Student: The target is an archaeal GyrI-like domain-containing protein, with this sequence: METSHVELQEIPVLRVRADMKGKGPSAAFNLLESKLPTIKGRKFYGTFQPTPDGEEYYACVVRVDSDDPRKMQLETGTIPGGWYARSKLMDWEKHLSKLPSLVEEMARTHDVDSNRPSLEFYRSQAEMHLFLPVKSHPAIEAK

The starting design is a 68-residue minibinder: MKRGELAEFFAYLIRFIYEAKEMREKGEKNEEFKKEFKKLARIIYEKLSRENPEFGEIFVEFVKKYLK

Modelled complex:
Amino acid sequence: METSHVELQEIPVLRVRADMKGKGPSAAFNLLESKLPTIKGRKFYGTFQPTPDGEEYYACVVRVDSDDPRKMQLETGTIPGGWYARSKLMDWEKHLSKLPSLVEEMARTHDVDSNRPSLEFYRSQAEMHLFLPVKSHPAIEAK
Amino acid sequence: MKRGELAEFFAYLIRFIYEAKEMREKGEKNEEFKKEFKKLARIIYEKLSRENPEFGEIFVEFVKKYLK
Repeated sequence: METSHVELQEIPVLRVRADMKGKGPSAAFNLLESKLPTIKGRKFYGTFQPTPDGEEYYACVVRVDSDDPRKMQLETGTIPGGWYARSKLMDWEKHLSKLPSLVEEMARTHDVDSNRPSLEFYRSQAEMHLFLPVKSHPAIEAK
Repeated sequence: MKRGELAEFFAYLIRFIYEAKEMREKGEKNEEFKKEFKKLARIIYEKLSRENPEFGEIFVEFVKKYLK
């Protein structure tokens, strides 16, 4: 397992809010995908933000110039820019038992910025990237 | 697509870990935090197990190790 620091630019998305007390993220991704003319080549993210009153989860797809959010009946939004700790997970189904320790280690070894969501980038069926938002620190600043 | 099951797993893992980190930072003196933390772990276990029993089992083993 390797974790790195990356700085993301703000990412414009189309999104569906998950009902975390009901059908959850699975239904949100299914609905999102159903509104796209094709899922081929599209970049999907999940965003998760714990809040004092519960949780906020969005199933997201990165916008492309040909998207028409109103015609597609999808909400627009953004994934916040800033610094993140990123771990790449290869063949995640074969390593399920290691995932809690990965998340715990990432959260313990970084200064997590709880004001921004964690991100899941689903690159392929077998590869995903987990991002935890981190606070900017002078020691991370490029010289 | 099965990304939704994994997404739910990560969401609850992150929530649990953030709560656990806060509990440790506020200290072991607060029995109410310990009670609510155990309640949270039970709720997450039940939700994950209904979605995918393997996720529930993995979560329980992690919680046992984490609370040692």

What does the site look like?

Tutor: The binder's first helix lies across target strands bearing F48, Y57, M128 and L130, and meets target helices bearing P25, F29, W92, L99 and V103. Its third helix rests against target L96, P100 and E104. The surface is largely hydrophobic, with salt bridges to target E33 and E55. All structures and outcomes here are computed predictions, untested by experiment.

Student: What does E51N do, in the binder's second helix?

Tutor: It is predicted to be advantageous, and becomes the baseline. The glutamate only grazes target S26, and the asparagine has no lasting contact. Meanwhile, binder M1 moves from target E33 to W92 and E93, gaining a backbone hydrogen bond. That shift may help, but the contacts at position 51 don't explain the gain.

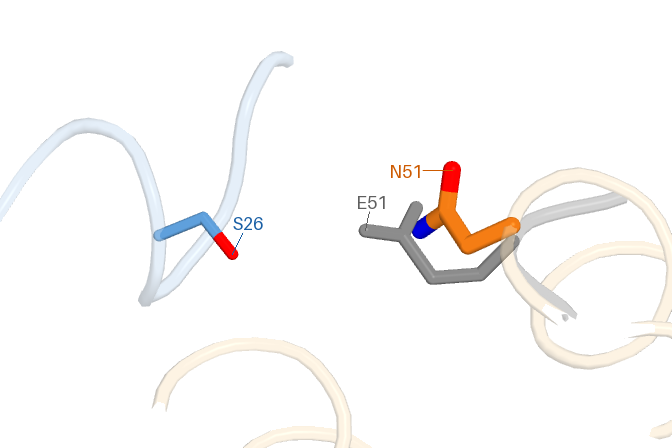
E51N near target S26, with the old side chain gray, the new one orange and target residues blue. In every panel, a dashed line is a polar contact in that particular model; some don't hold up in repeat predictions, and the text doesn't count them.

Student: What about R3F+L6P, early in the first helix?

Tutor: This variant is predicted to be damaging. Phenylalanine keeps the arginine's packing against target F29 and Y122 and adds F44, but gives up the salt bridge to E33. Proline retains target W92 but loses M128, and binder M1 loses its contacts. Proline also lacks the amide hydrogen used in helical hydrogen bonds, so either edit could be responsible.

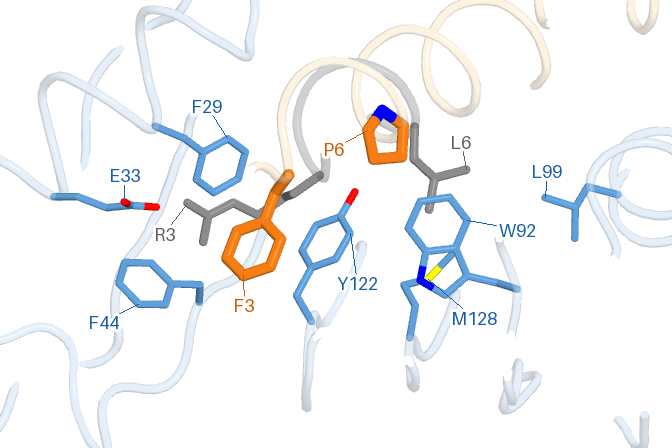
R3F+L6P with target F29, E33, F44, W92, Y122 and M128.

Student: And R15Y, farther along that helix?

Tutor: The edit is predicted to be damaging. Arginine lies against target F48, hydrogen-bonds to the G54 backbone and pairs with E55. Tyrosine keeps only F48. A bulky, less polar ring may suit this partly polar edge poorly, though contacts also shift near the start of the helix.

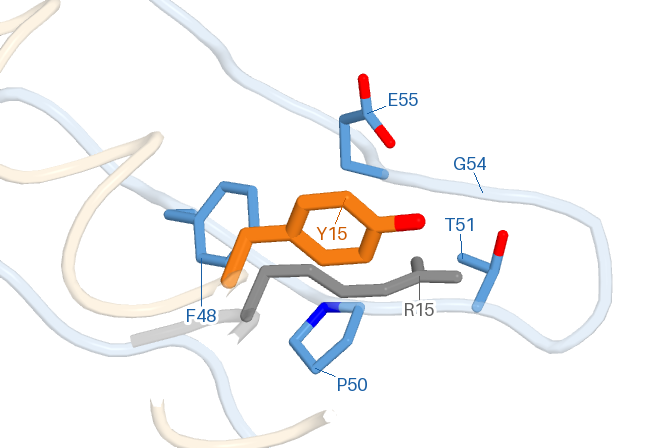
R15Y with target F48, G54 and E55.

Student: How does A11Q+Y12M fare, in the middle of the helix?

Tutor: Together they are predicted to be damaging. Alanine touches target F48, while glutamine also reaches M20 and Y57. Methionine loses the tyrosine's packing and hydrogen bond with target M20, and binder K2 replaces M1 against target W92 and E93. A long polar side chain may fit position 11 badly, but this variant doesn't separate the edits.

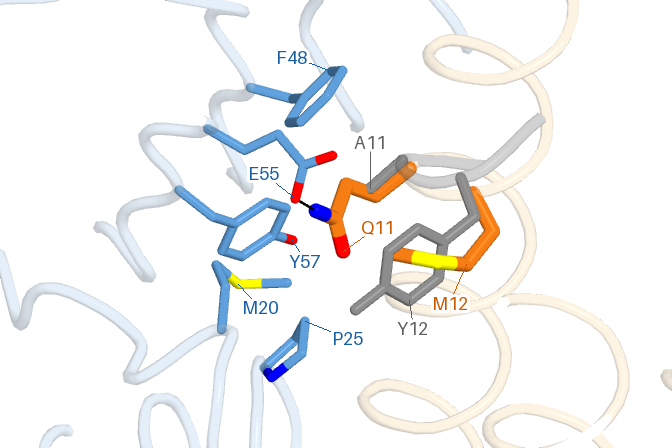
A11Q+Y12M with target M20, F48 and Y57.

Student: What happens with R15E+Y18Q?

Tutor: The pair is predicted to be tolerated, with no clear change, so the baseline stays. Glutamate replaces the salt bridge with a like charge near target E55. Glutamine just brushes target V112, where tyrosine packs against both P50 and V112. Two new links may compensate: binder K47 pairs with target E55, and binder R50 hydrogen-bonds to the target's M20 backbone. The salt bridge from position 15 appears dispensable.

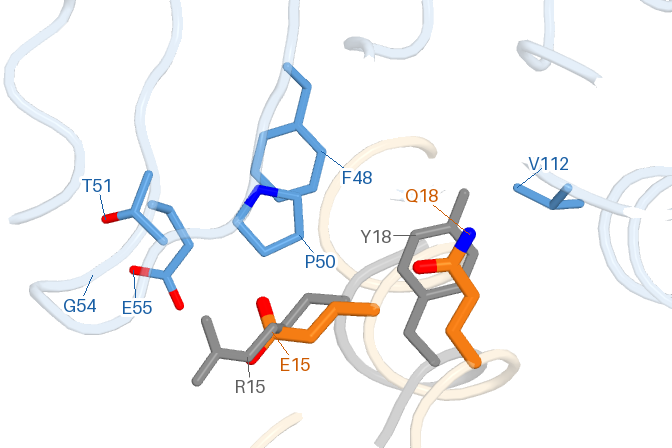
R15E+Y18Q with target F48, P50, E55 and V112.

Student: And K2V+R3E, near the amino terminus?

Tutor: That combination is predicted to be damaging. Binder position 2, previously just skimming target W92, takes over the packing against F29 and Y122, while the glutamate at position 3 turns to W92. The salt bridge to target E33 disappears, as do binder M1's contacts. Repulsion from E33 may drive the rearrangement, although neither edit is isolated.

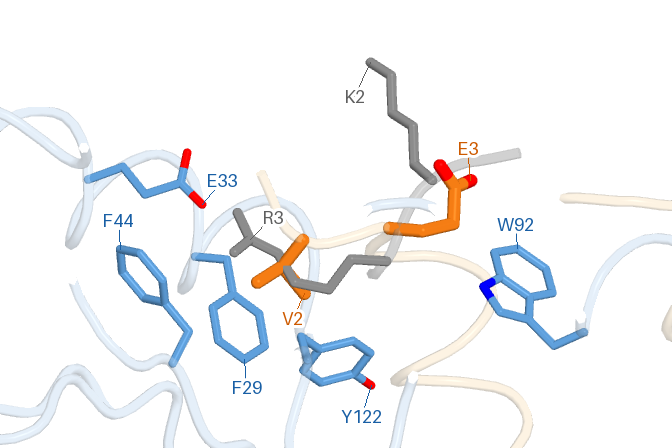
K2V+R3E with target F29, E33, F44, W92 and Y122.

Student: What comes of A7Y+L13F, both in the first helix?

Tutor: They are predicted to be severely damaging. In the baseline, the alanine sits against target P25 and Y57, and the leucine against P100 and V103. The variant cannot be placed reliably on the target, so its contacts are unknown. Crowding by one or both rings is a plausible cause.

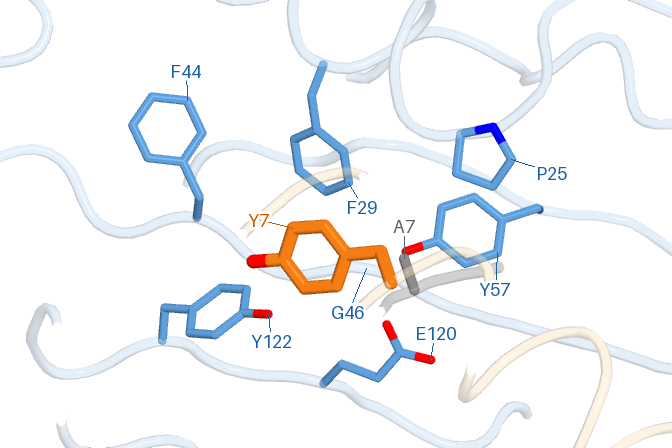
A7Y with target P25, F29, Y57, E120 and Y122.

Student: How about Y12M+R15T?

Tutor: This pair is predicted to be advantageous, and joins E51N in the baseline. Methionine gives up target M20 and only grazes E55. Threonine loses the arginine's hydrogen bond and salt bridge, lightly touching target F48, P50 and E55. Thinner contacts don't explain an improvement, and neither edit can take sole credit. Since Y12M works in this company, A11Q becomes the likelier culprit in the earlier pair.

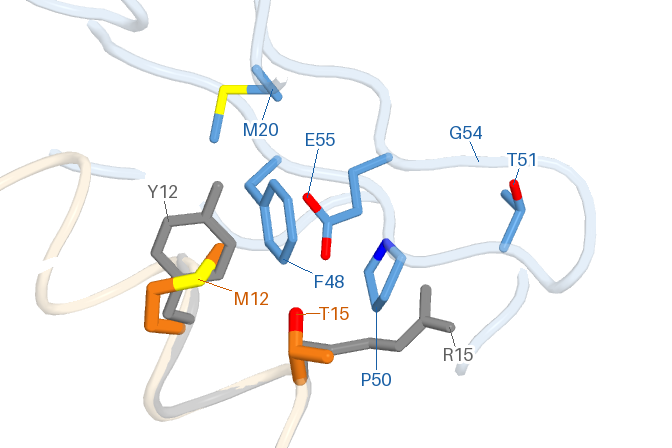
Y12M+R15T with target M20, F48, P50, G54 and E55.

Student: What does F10K+Y18L do to that baseline?

Tutor: It is predicted to be damaging. Binder F10 nestles among target L89, L99, V103, M128 and L130. Lysine keeps only L130 of these, while hydrogen-bonding to S118 and forming a salt bridge with E120. Leucine at 18 trades target P50 and V112 for a faint touch on A107. The polar bonds probably fail to repay the lost packing and the cost of burying a charge, though both edits may contribute.

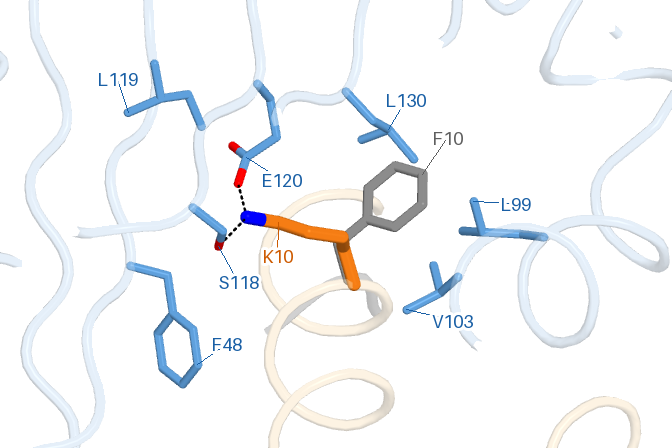
F10K with target L99, V103, S118, E120 and L130.

Student: And the neighbouring edits A7G+E8A?

Tutor: These are predicted to be damaging. Glycine loosens the packing against target P25 and Y57, and alanine at 8 scarcely reaches P25, where the glutamate rests in the baseline. Binder G4 gains backbone hydrogen bonds, but binder F10 loses target L89, and binder K47 loses its bond to target M20.

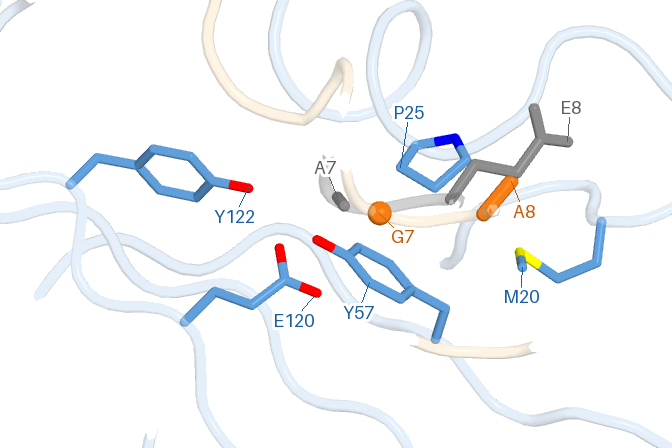
A7G+E8A with target M20, P25 and Y57.

Student: What about A7G alone?

Tutor: Alone it is predicted to be tolerated, level with the baseline, and is not carried forward. Packing against target P25 and Y57 again loosens, perhaps offset by a backbone hydrogen bond from binder G4 to target S26 and extra packing by binder R3. The previous setback therefore points to E8A, by itself or combined with the glycine.

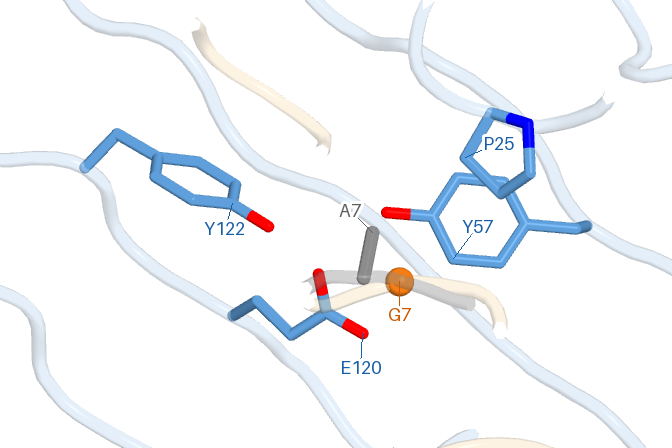
A7G with target P25, Y57, E120 and Y122.

Student: How does L13T+T15V turn out?

Tutor: The variant is predicted to be damaging. Threonine at 13 still meets target P100 and V103, and valine at 15 packs more closely against F48 and E55, so the contacts offer no clear cause. Threonine is more polar and less suited to helices than leucine, while valine removes a hydroxyl beside an acidic target residue. Either could matter.

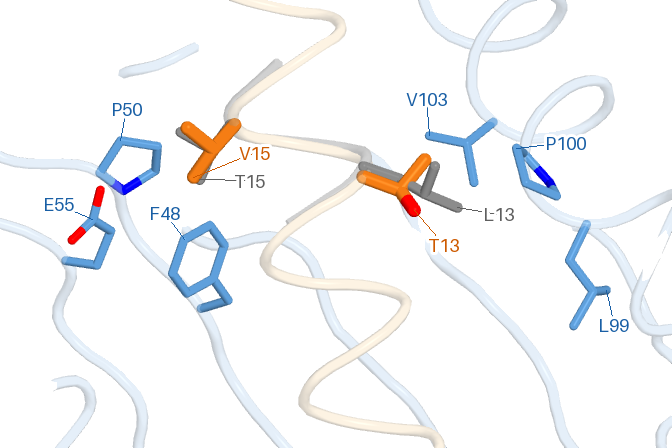
L13T+T15V with target F48, E55, P100 and V103.

Student: And A11S?

Tutor: Serine is predicted to be tolerated, making little difference, and the baseline keeps alanine. Both lie against target F48, and binder K2 picks up a contact with target W92. Set beside the glutamine variant, this suggests that size matters more than polarity at position 11.

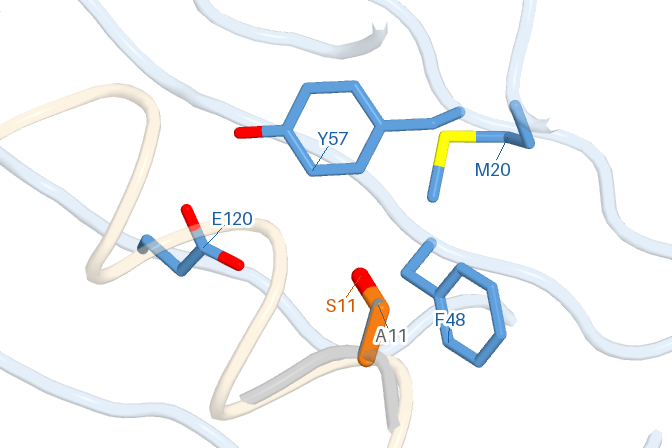
A11S with target M20, F48, Y57 and E120.

Student: What about K2T, in the opening loop?

Tutor: It is predicted to be tolerated, essentially neutral, and is not kept. Lysine has no stable partner, whereas threonine hydrogen-bonds to target S26. Binder K47 gains a salt bridge to target E55, and binder E8 slips off target P25. An exposed hydrogen bond may add little because it competes with water.

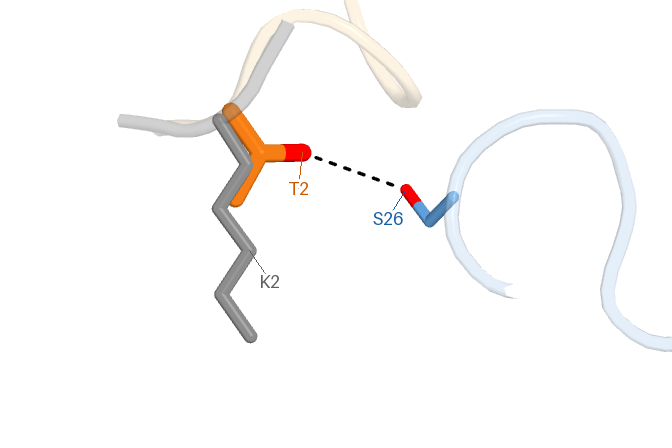
K2T with target S26.

Student: What does L13G+F62L do, across the first and third helices?

Tutor: Those edits are predicted to be severely damaging. Binder L13 and F62 both press against target P100, and reach V103 and E104 respectively. No dependable arrangement of the complex emerges for the variant. Shrinking both probably hollows out a shared hydrophobic patch, and glycine may also destabilize the helix.

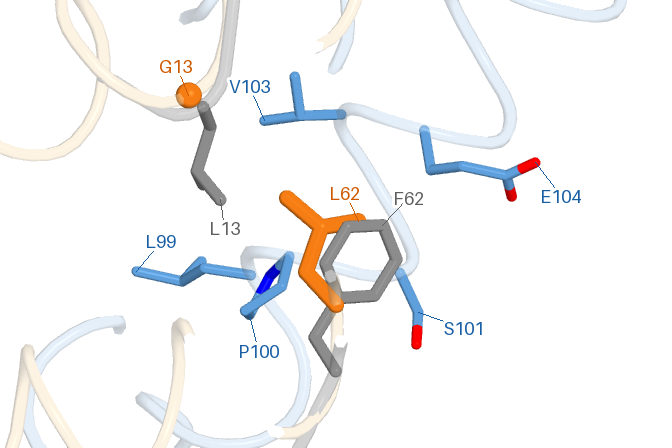
L13G+F62L with target P100, V103 and E104.

Student: And K47R, in the second helix?

Tutor: The swap is predicted to be tolerated, with no real gain, so lysine stays. Arginine preserves the hydrogen bond to the target's M20 backbone and adds a salt bridge to target E55. Once again, pairing with that glutamate brings no evident benefit.

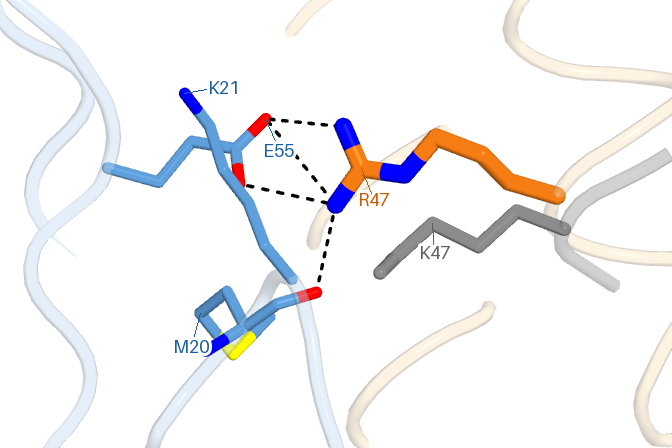
K47R with target M20, K21 and E55.

Student: How does L6A fare?

Tutor: It is predicted to be damaging. Alanine still touches target W92 but no longer reaches M128, and binder I14 loses target L132. Proline at this position also loses M128, which suggests that leucine's hydrophobic reach is valuable here.

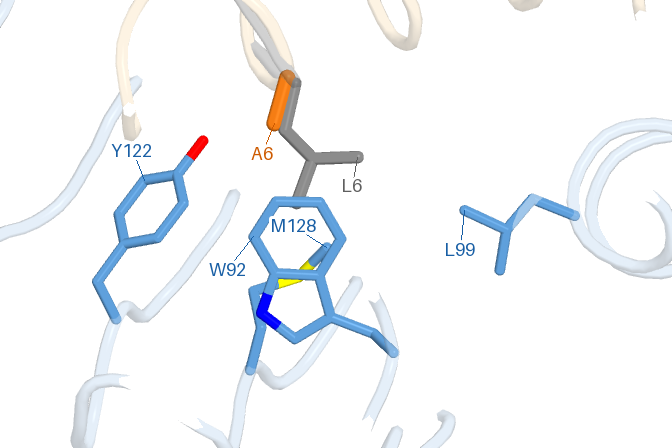
L6A with target W92, L99, Y122 and M128.

Student: Which design is best overall?

Tutor: The baseline carrying Y12M+R15T+E51N, which is predicted to improve on the start and has a confidently modelled interface. Its sequence is: MKRGELAEFFAMLITFIYEAKEMREKGEKNEEFKKEFKKLARIIYEKLSRNNPEFGEIFVEFVKKYLK

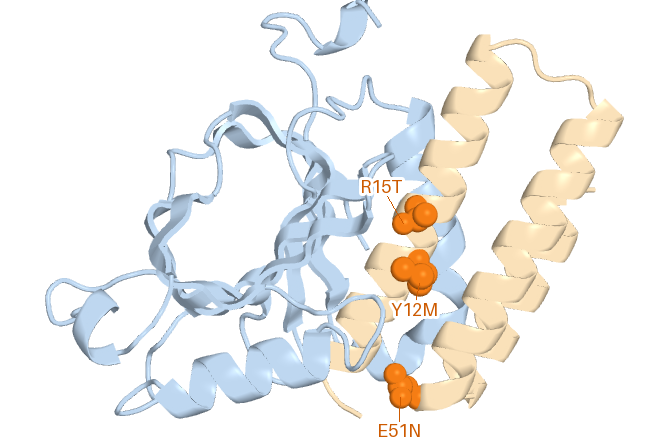
The final complex, with the target pale blue, the binder pale orange and the side chains changed by Y12M+R15T+E51N as orange spheres.

Student: So what does this target want from a binder?

Tutor: The predictions favor a hydrophobic face on the first helix: leucine at 6 against target W92 and M128, phenylalanine at 10 in the cluster around target L99 and L130, and leucine at 13 sharing target P100 with binder F62. They also favor arginine at 3, beside target F29, Y122 and E33. Of these positions, only 6 is probed by a single edit. Binder F9, I14, I17, F55, I58 and Y66 add packing, but are never varied.

Small residues suit binder positions 7 and 11: alanine or glycine against target P25 and Y57, and alanine or serine against target F48. Binder E8 seems worth keeping. At the edges, the predictions favor methionine at 12 together with threonine at 15, and asparagine at 51.

They disfavor tyrosine at 15, a shorter side chain at 6, and the variants that put a charge at 10, enlarge 7 and 13 together, or shrink 13 and 62 together. Extra polar bonds at the rim bring little, so the predictions favor preserving the close hydrophobic fit first.